# Fitting a nanobody to an arginine-rich surface

Arginine poses a double problem for a binder: its charged tip needs water or polar partners, while its long stem and flat face offer surface for packing. Here several arginines share a site with glutamine, proline and aromatic rings. The target is a C-type lysozyme inhibitor domain-containing protein from an unclassified Roseococcus, and the binder is a nanobody. All structures and binding effects below, however plausible, are computed rather than measured.

Target: MMKHVFAAMLVFGTASAAQAQQSCLGPDRLAVQYAQTRPGSGGTWNYVARIANSSMQPIRFDVRFQMVNAQPNRDIYSTQTLNSRTFREYILANGTAIVDGTRITGNTRLICR

Starting nanobody: QVQLQESGGGLVQAGGSLRLSCAASGSISSILFTTWYRQAPGKQREWVATMPSTGITIYASSVEGRFTLSRDNAKNTVYLQMNSLKPEDTAVYYCNLETMYAEYWGQGTQVTVSS

Backbone model:
């Protein structure tokens, strides 16, 4: 593909070159730094991820999460922006069990926008 | 290669209903999320609803209770049933499919809700 001059852009239309080019992801760019279970309301559990932009540019992205027996948090499904060298903690979902951070991270998808 | 085609848009009076369809052509494997977005003139694209592969569908608060996302596996088609439509629902509606390997978009279908 010609350089992704519209780099990190999604391709619309008939071509399946839906560019799963995730150019904004990486330890020097957008990444999940850690995730963990934290207490939620009413004896439930919040699955939380710290997502960081370690790059020199603002990054726009979507967050998606799915896990059996967990209610995803719709409040973060709109496109997010993290400025250069910032981070934010996200409540990804609420569930009934304690889940380790590796499983939370493995069920989290970051999508460059 | 996979192509998505939305249909079912049109002009409807406020309070009316429409059902949008998103049909996939080609072979699709490893689907993670099916999402509808919409974009009104002069605005940024906004998230409407997402159906994860687990079947737990999540809706934006502006449409919850009025819109229902469903899938017909036999037809390889996803539907967005839109009830109690409001003028602020006027937009081009886009179907999006995120798989393990790629993301696919349709070309969009126009929905216009008159007051």
């Amino acid at each position: 593909m010609m350089k992704h001059v519209f780099a990190a852009m999604l391709v619309f239309g008939t071509a399946s070159a839906a560019q799963a080019q995730q150019s904004c992801l990486g330890p020097d760019r957008l990444a999940v730094q850690y995730a963990q279970t934290r207490p939620g309301s009413g004896g439930t559990w919040n699955y939380v991820a710290r997502i960081a932009n370690s790059s020199m540019q603002p990054i726009r992205f979507d967050v998606r999460f799915q896990m059996v027996n967990a209610q995803p948090n719709r409040d973060i499904y709109s496109t997010q922006t993290l400025n250069s060298r910032t981070f934010r903690e996200y409540i990804l979902a609420n569930g009934t069990a304690i889940v380790d951070g590796t499983r939370i991270t493995g069920n989290t998808r970051l999508i460059c926008r | 290669q996979v192509q998505l085609q939305e249909s079912g848009g049109g002009l409807v009076q406020a309070g009316g209903s429409l059902r949008l369809s998103c049909a996939a052509s080609g072979s699709i494997s490893s689907i993670l999320f099916t999402t509808w977005y919409r974009q009104a003139p002069g605005k940024q694209r906004e998230w409407v609803a997402t159906m994860p592969s687990t079947g737990i569908t999540i809706y934006a608060s502006s449409v919850e209770g009025r819109f229902t996302l469903s899938r017909d596996n036999a037809k390889n088609t996803v539907y967005l049933q839109m009830n109690s439509l409001k003028p602020e629902d006027t937009a081009v509606y886009y179907c999006n499919l995120e798989t393990m390997y790629a993301e696919y978009w349709g070309q969009g279908t126009q929905v216009t809700v008159s007051s």

Numbering is sequential along each chain. Edits are made to the template, the best design so far, and each variant is compared with it.

## 1. L32W, P52F, Y104D

Q: The binder's Leu32 (CDR1) rests on target Arg109 and makes a backbone hydrogen bond to Gln66. Pro52 (CDR2) also meets Gln66, while Tyr104 (CDR3) has no lasting contact. Are these edits predicted to be harmful or helpful?

A: Very harmful. The nanobody shifts. Phe52 reaches target Gln66, Pro72 and Tyr77, but Trp32 trades both old contacts for Asn107, and Asp104 stays unengaged. Two larger rings may crowd the fit.

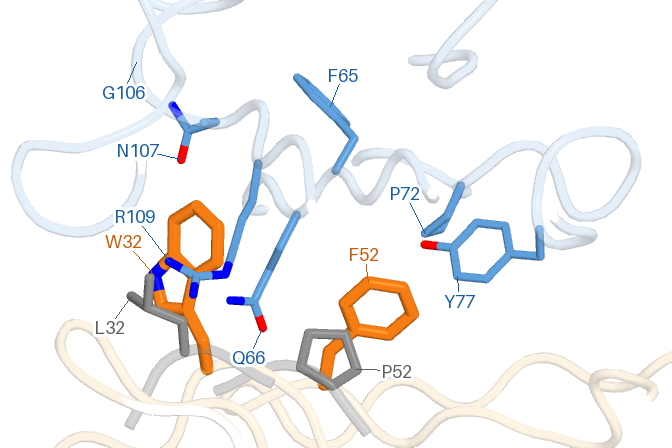
L32W and P52F near target Gln66, Pro72, Tyr77 and Asn107, with old side chains gray, new ones orange and target residues blue. The close-ups each come from a single predicted structure, whose polar contacts are dashed; a bond that most other predictions lack is treated as absent in the text.

## 2. L32W

Q: What's the likely effect of replacing only Leu32, the binder residue against target Gln66 and Arg109?

A: Likely a loss in binding. Trp32 keeps both contacts, but binder Glu98 moves its salt bridge from target Arg109 to Arg64. In this setting, the ring may disturb neighboring charge pairs.

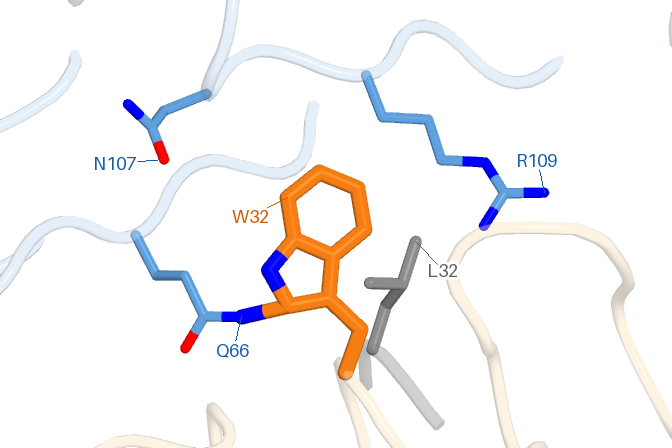
L32W beside target Gln66, Asn107 and Arg109.

## 3. F33Q

Q: The binder's Phe33 (CDR1) lies against target Arg64, Phe65 and Gln66. Is predicted binding diminished with F33Q?

A: Yes, greatly, and no reliable complex emerges. A flexible amide probably cannot replace the ring's packing in this template.

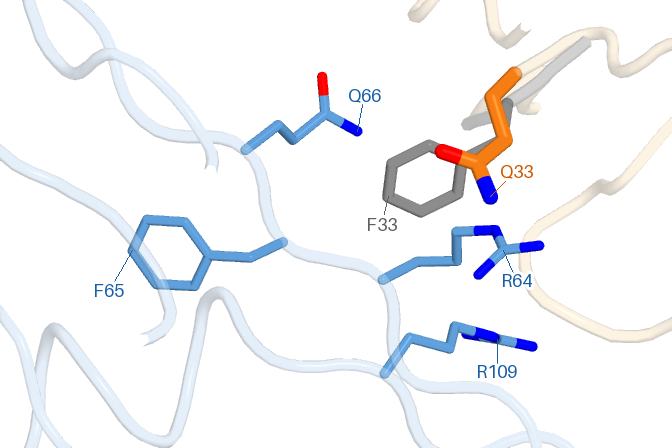
F33Q overlaid on the template's pose, near target Arg64, Phe65 and Gln66.

## 4. E98Y, T99D, E103F

Q: In the binder's CDR3, Glu98 pairs with target Arg109 and touches Ile111, Thr99's backbone bonds to Arg109, and Glu103 pairs with Arg113. True or false: this variant is expected to outperform the template.

A: False, it falls far short, with no dependable placement. Losing two salt bridges is a plausible cause, despite the added aspartate.

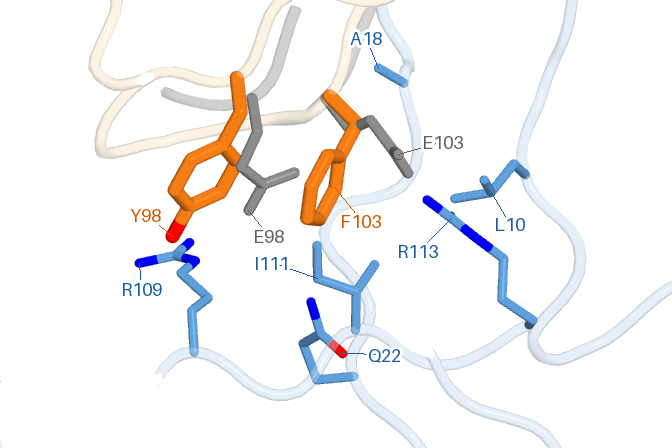
E103F and E98Y on the template's pose, near target Arg109, Ile111 and Arg113.

## 5. F33Y

Q: This edit adds a hydroxyl to the binder ring facing target Arg64, Phe65 and Gln66. Is modelled binding worse or better?

A: Much worse, and the binding mode becomes uncertain. The hydroxyl may lack room or a hydrogen-bond partner.

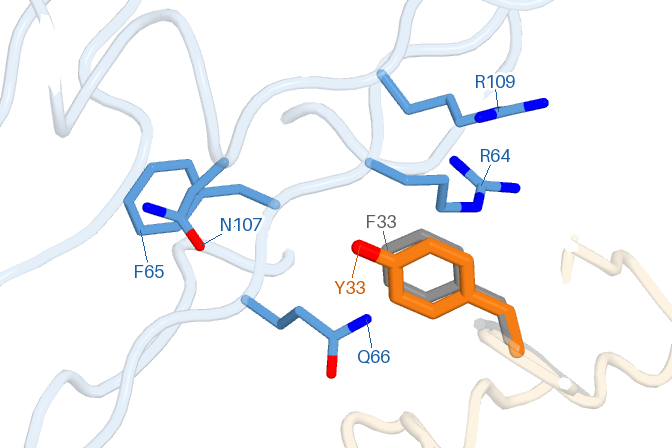
F33Y on the template's pose, beside target Arg64, Phe65 and Gln66.

## 6. L32V, F33Y, Y101F

Q: The binder's Leu32 and Phe33 together cover target Arg64, Phe65, Gln66 and Arg109; Tyr101 (CDR3) has no regular partner. Which tag fits the prediction: better, worse or tie?

A: Worse, by far, with no convincing complex. F33Y does this alone, so little can be learned about the other edits.

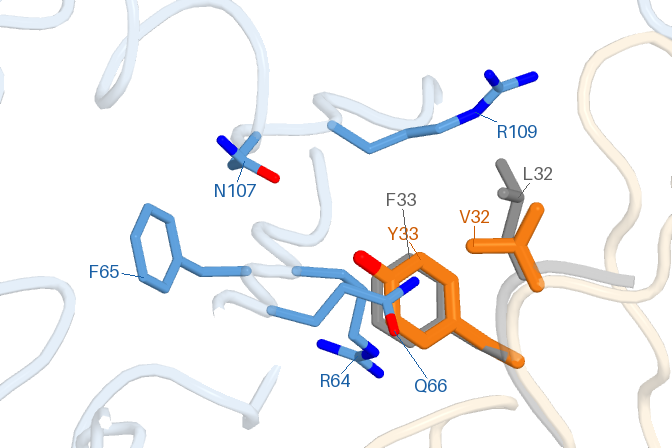
F33Y and L32V on the template's pose, near target Arg64, Gln66 and Arg109.

## 7. I58Q

Q: The binder's Ile58 (CDR2) nestles against target Pro72, Arg74 and Tyr77. Is I58Q predicted to be harmful or helpful?

A: Very harmful, leaving the placement unresolved. Two rings and an arginine stem probably suit a branched hydrocarbon better than an amide.

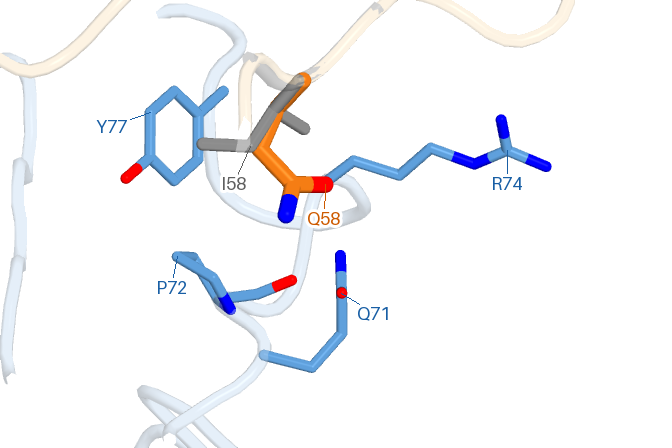
I58Q on the template's pose, among target Pro72, Arg74 and Tyr77.

## 8. I56T

Q: The binder's Ile56 (CDR2) only grazes target Gln71 and Pro72. What's the likely effect of I56T?

A: Likely no real change. Thr56 finds no lasting partner, the nanobody shifts, and binder Met100 loses its backbone bond to target Arg109. Position 56 seems peripheral, and the template keeps isoleucine.

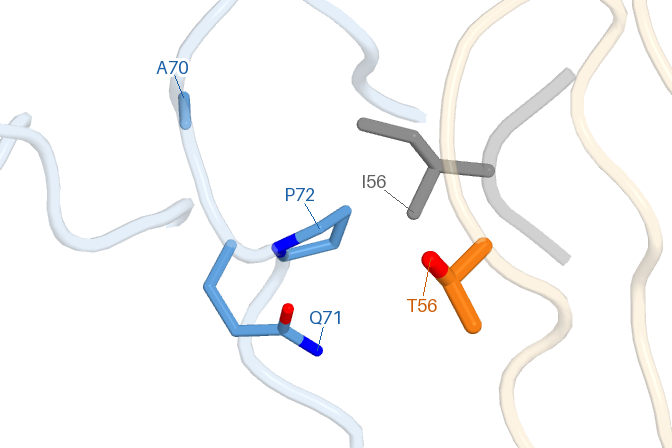
I56T near target Gln71 and Pro72.

## 9. T50V, P52K, Y59F

Q: In the binder's CDR2, Thr50 touches target Tyr77, Pro52 touches Gln66, and Tyr59's backbone bonds to Arg74. Is predicted binding diminished in this variant?

A: Yes, severely, with no trustworthy pose. Lysine may be unwelcome on this positively charged surface, though the edits cannot be separated.

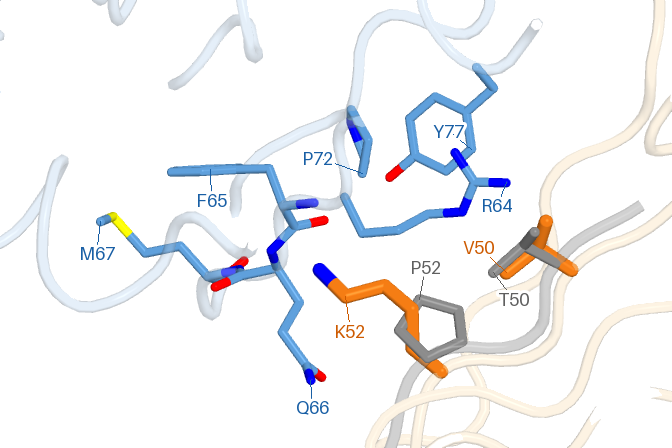
P52K and T50V on the template's pose, near target Gln66, Pro72 and Tyr77.

## 10. L32W, E98D, M100F

Q: The binder's Leu32, Glu98 and Met100 (CDR3) all contact target Arg109; Leu32 also meets Gln66, and Glu98 meets Ile111. True or false: this variant is expected to outperform the template.

A: True, and it becomes the template. In a shifted pose, Trp32 spreads over target Arg64, Gln66, Asn107 and Arg109. Asp98 forms salt bridges to both arginines, while Phe100 keeps the backbone bond to Arg109 and adds packing. Since L32W alone is unfavorable, the shorter acid or the second ring may help accommodate it.

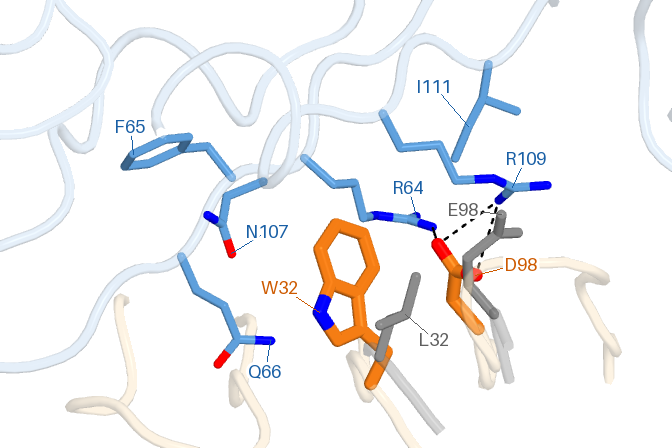
L32W and E98D beside target Arg64, Gln66, Asn107 and Arg109.

## 11. P52L

Q: The binder's Pro52 still leans on target Gln66. Is modelled binding worse or better with P52L?

A: Better, so the edit is carried forward. Leu52 keeps Gln66 and reaches target Pro72, while binder Phe100 gains target Thr108. The added nonpolar contact may outweigh binder Thr54's lost hydrogen bonds to Gln66.

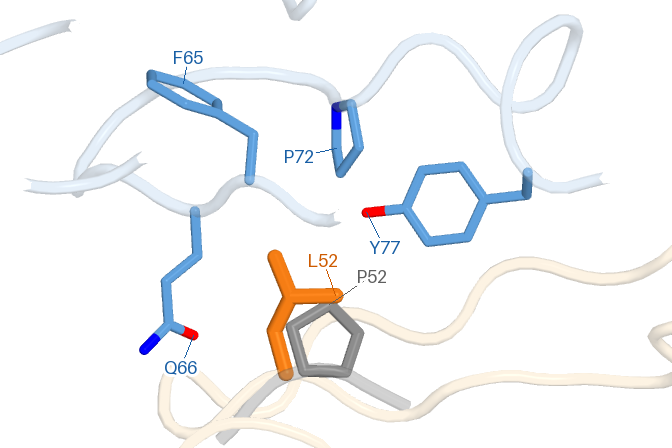
P52L near target Gln66 and Pro72.

## 12. F33S

Q: The binder's Phe33 now contacts target Arg64, Phe65, Gln66 and Arg109. Which tag fits the prediction for F33S: better, worse or tie?

A: Better, and Ser33 joins the template. It merely brushes Gln66, while binder Ile58 and Asp98 gain packing on target Arg74 and Arg109, respectively. Trp32 covers the residues Phe33 used to touch, so that ring may have become redundant. The glutamine and tyrosine variants had no Trp32 beside them.

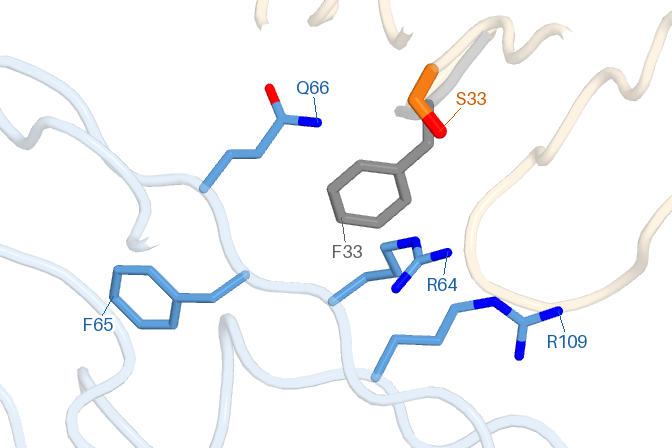
F33S facing target Arg64, Phe65, Gln66 and Arg109.

## 13. I58T, F100I, A102Q

Q: The binder's Ile58 meets target Pro72, Arg74 and Tyr77, Phe100 covers Thr108 and Arg109, and Ala102 (CDR3) skims Arg109. Are these edits predicted to be harmful or helpful?

A: Very harmful, with no credible complex. Trimming nonpolar surface at two patches may be responsible, and a polar residue at 58 echoes I58Q.

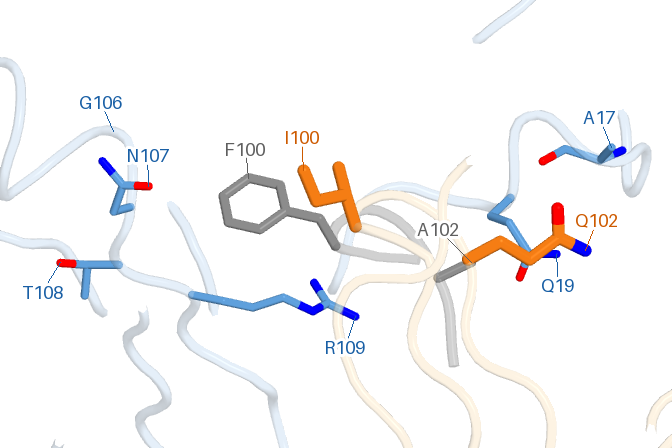
F100I and A102Q on the template's pose, near target Thr108 and Arg109.

## 14. T50S, D98N, F100Y

Q: The binder's Thr50 touches target Tyr77, Asp98 pairs with Arg109, and Phe100 lies on Thr108 and Arg109. What's the likely effect of these edits?

A: Likely a large loss in binding, with the pose in doubt. Neutral asparagine cannot form the salt bridge, though the lost methyl or added hydroxyl could also matter.

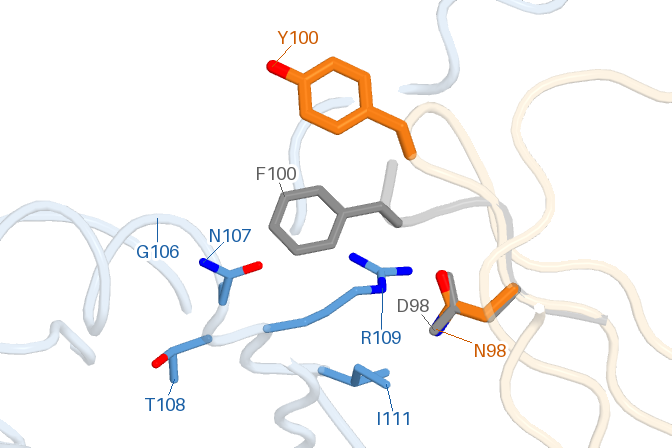
F100Y and D98N on the template's pose, near target Thr108, Arg109 and Ile111.

## 15. T50F

Q: The binder's Thr50 sits against target Tyr77. Is predicted binding diminished with T50F?

A: Yes, sharply, and no clear binding mode remains. Aromatic rings can stack, but this spot probably lacks the space.

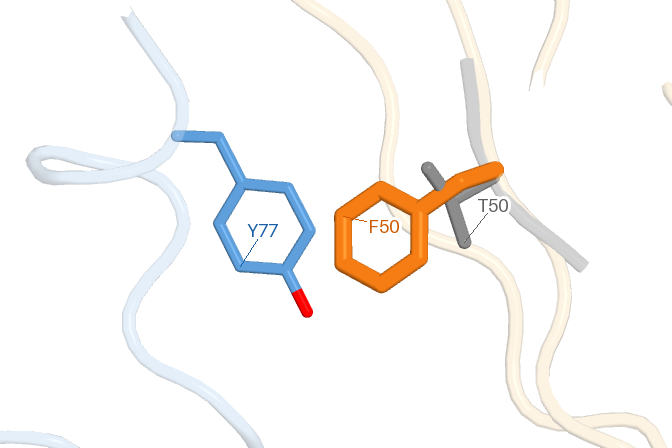
T50F on the template's pose, next to target Tyr77.

## 16. S33G, E103W, Y104Q

Q: The binder's Ser33 brushes target Gln66, Glu103 touches Ile111 and pairs with Arg113, and Tyr104 has no steady partner. True or false: this variant is expected to outperform the template.

A: False, it trails far behind and cannot be reliably placed. Removing the Arg113 salt bridge may be to blame, as may a looser CDR1.

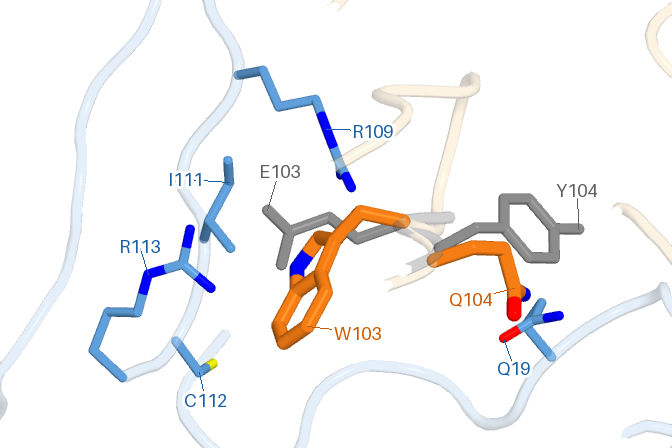
E103W and Y104Q on the template's pose, near target Ile111 and Arg113.

## What the predictions favor

The best design is variant 12, carrying L32W, F33S, P52L, E98D and M100F. It has a confidently modelled interface and is predicted to bind far better than the start.

Final nanobody: QVQLQESGGGLVQAGGSLRLSCAASGSISSIWSTTWYRQAPGKQREWVATMLSTGITIYASSVEGRFTLSRDNAKNTVYLQMNSLKPEDTAVYYCNLDTFYAEYWGQGTQVTVSS

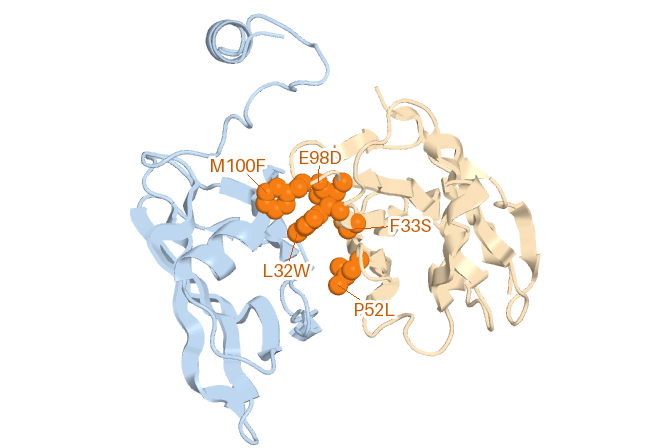
The whole final complex, with the target pale blue, the binder pale orange and side chains that differ from the start as orange spheres.

The predictions favor acids facing the target's arginines: binder Asp98 at Arg109, Glu103 at Arg113 and framework Glu64 at Arg74. The binder's Tyr37, Ser53 and Tyr59 add hydrogen bonds, though Tyr37, Ser53 and Glu64 are never varied.

Around these charges, the models favor fitted nonpolar surface: binder Ile58 and Trp47 on target Arg74 and Tyr77, Leu52 on Gln66 and Pro72, and Phe100 on Thr108 and Arg109. Trp32 suits the patch from Arg64 to Gln66 when accompanied by Asp98 and Phe100, and a small serine is then preferred to phenylalanine at 33.

They argue against a bulky ring at binder position 50, a polar residue at 58, and glutamine or tyrosine at 33 in the starting design. Removing the acids at 98 or 103 also looks risky, although that is tested only alongside other edits.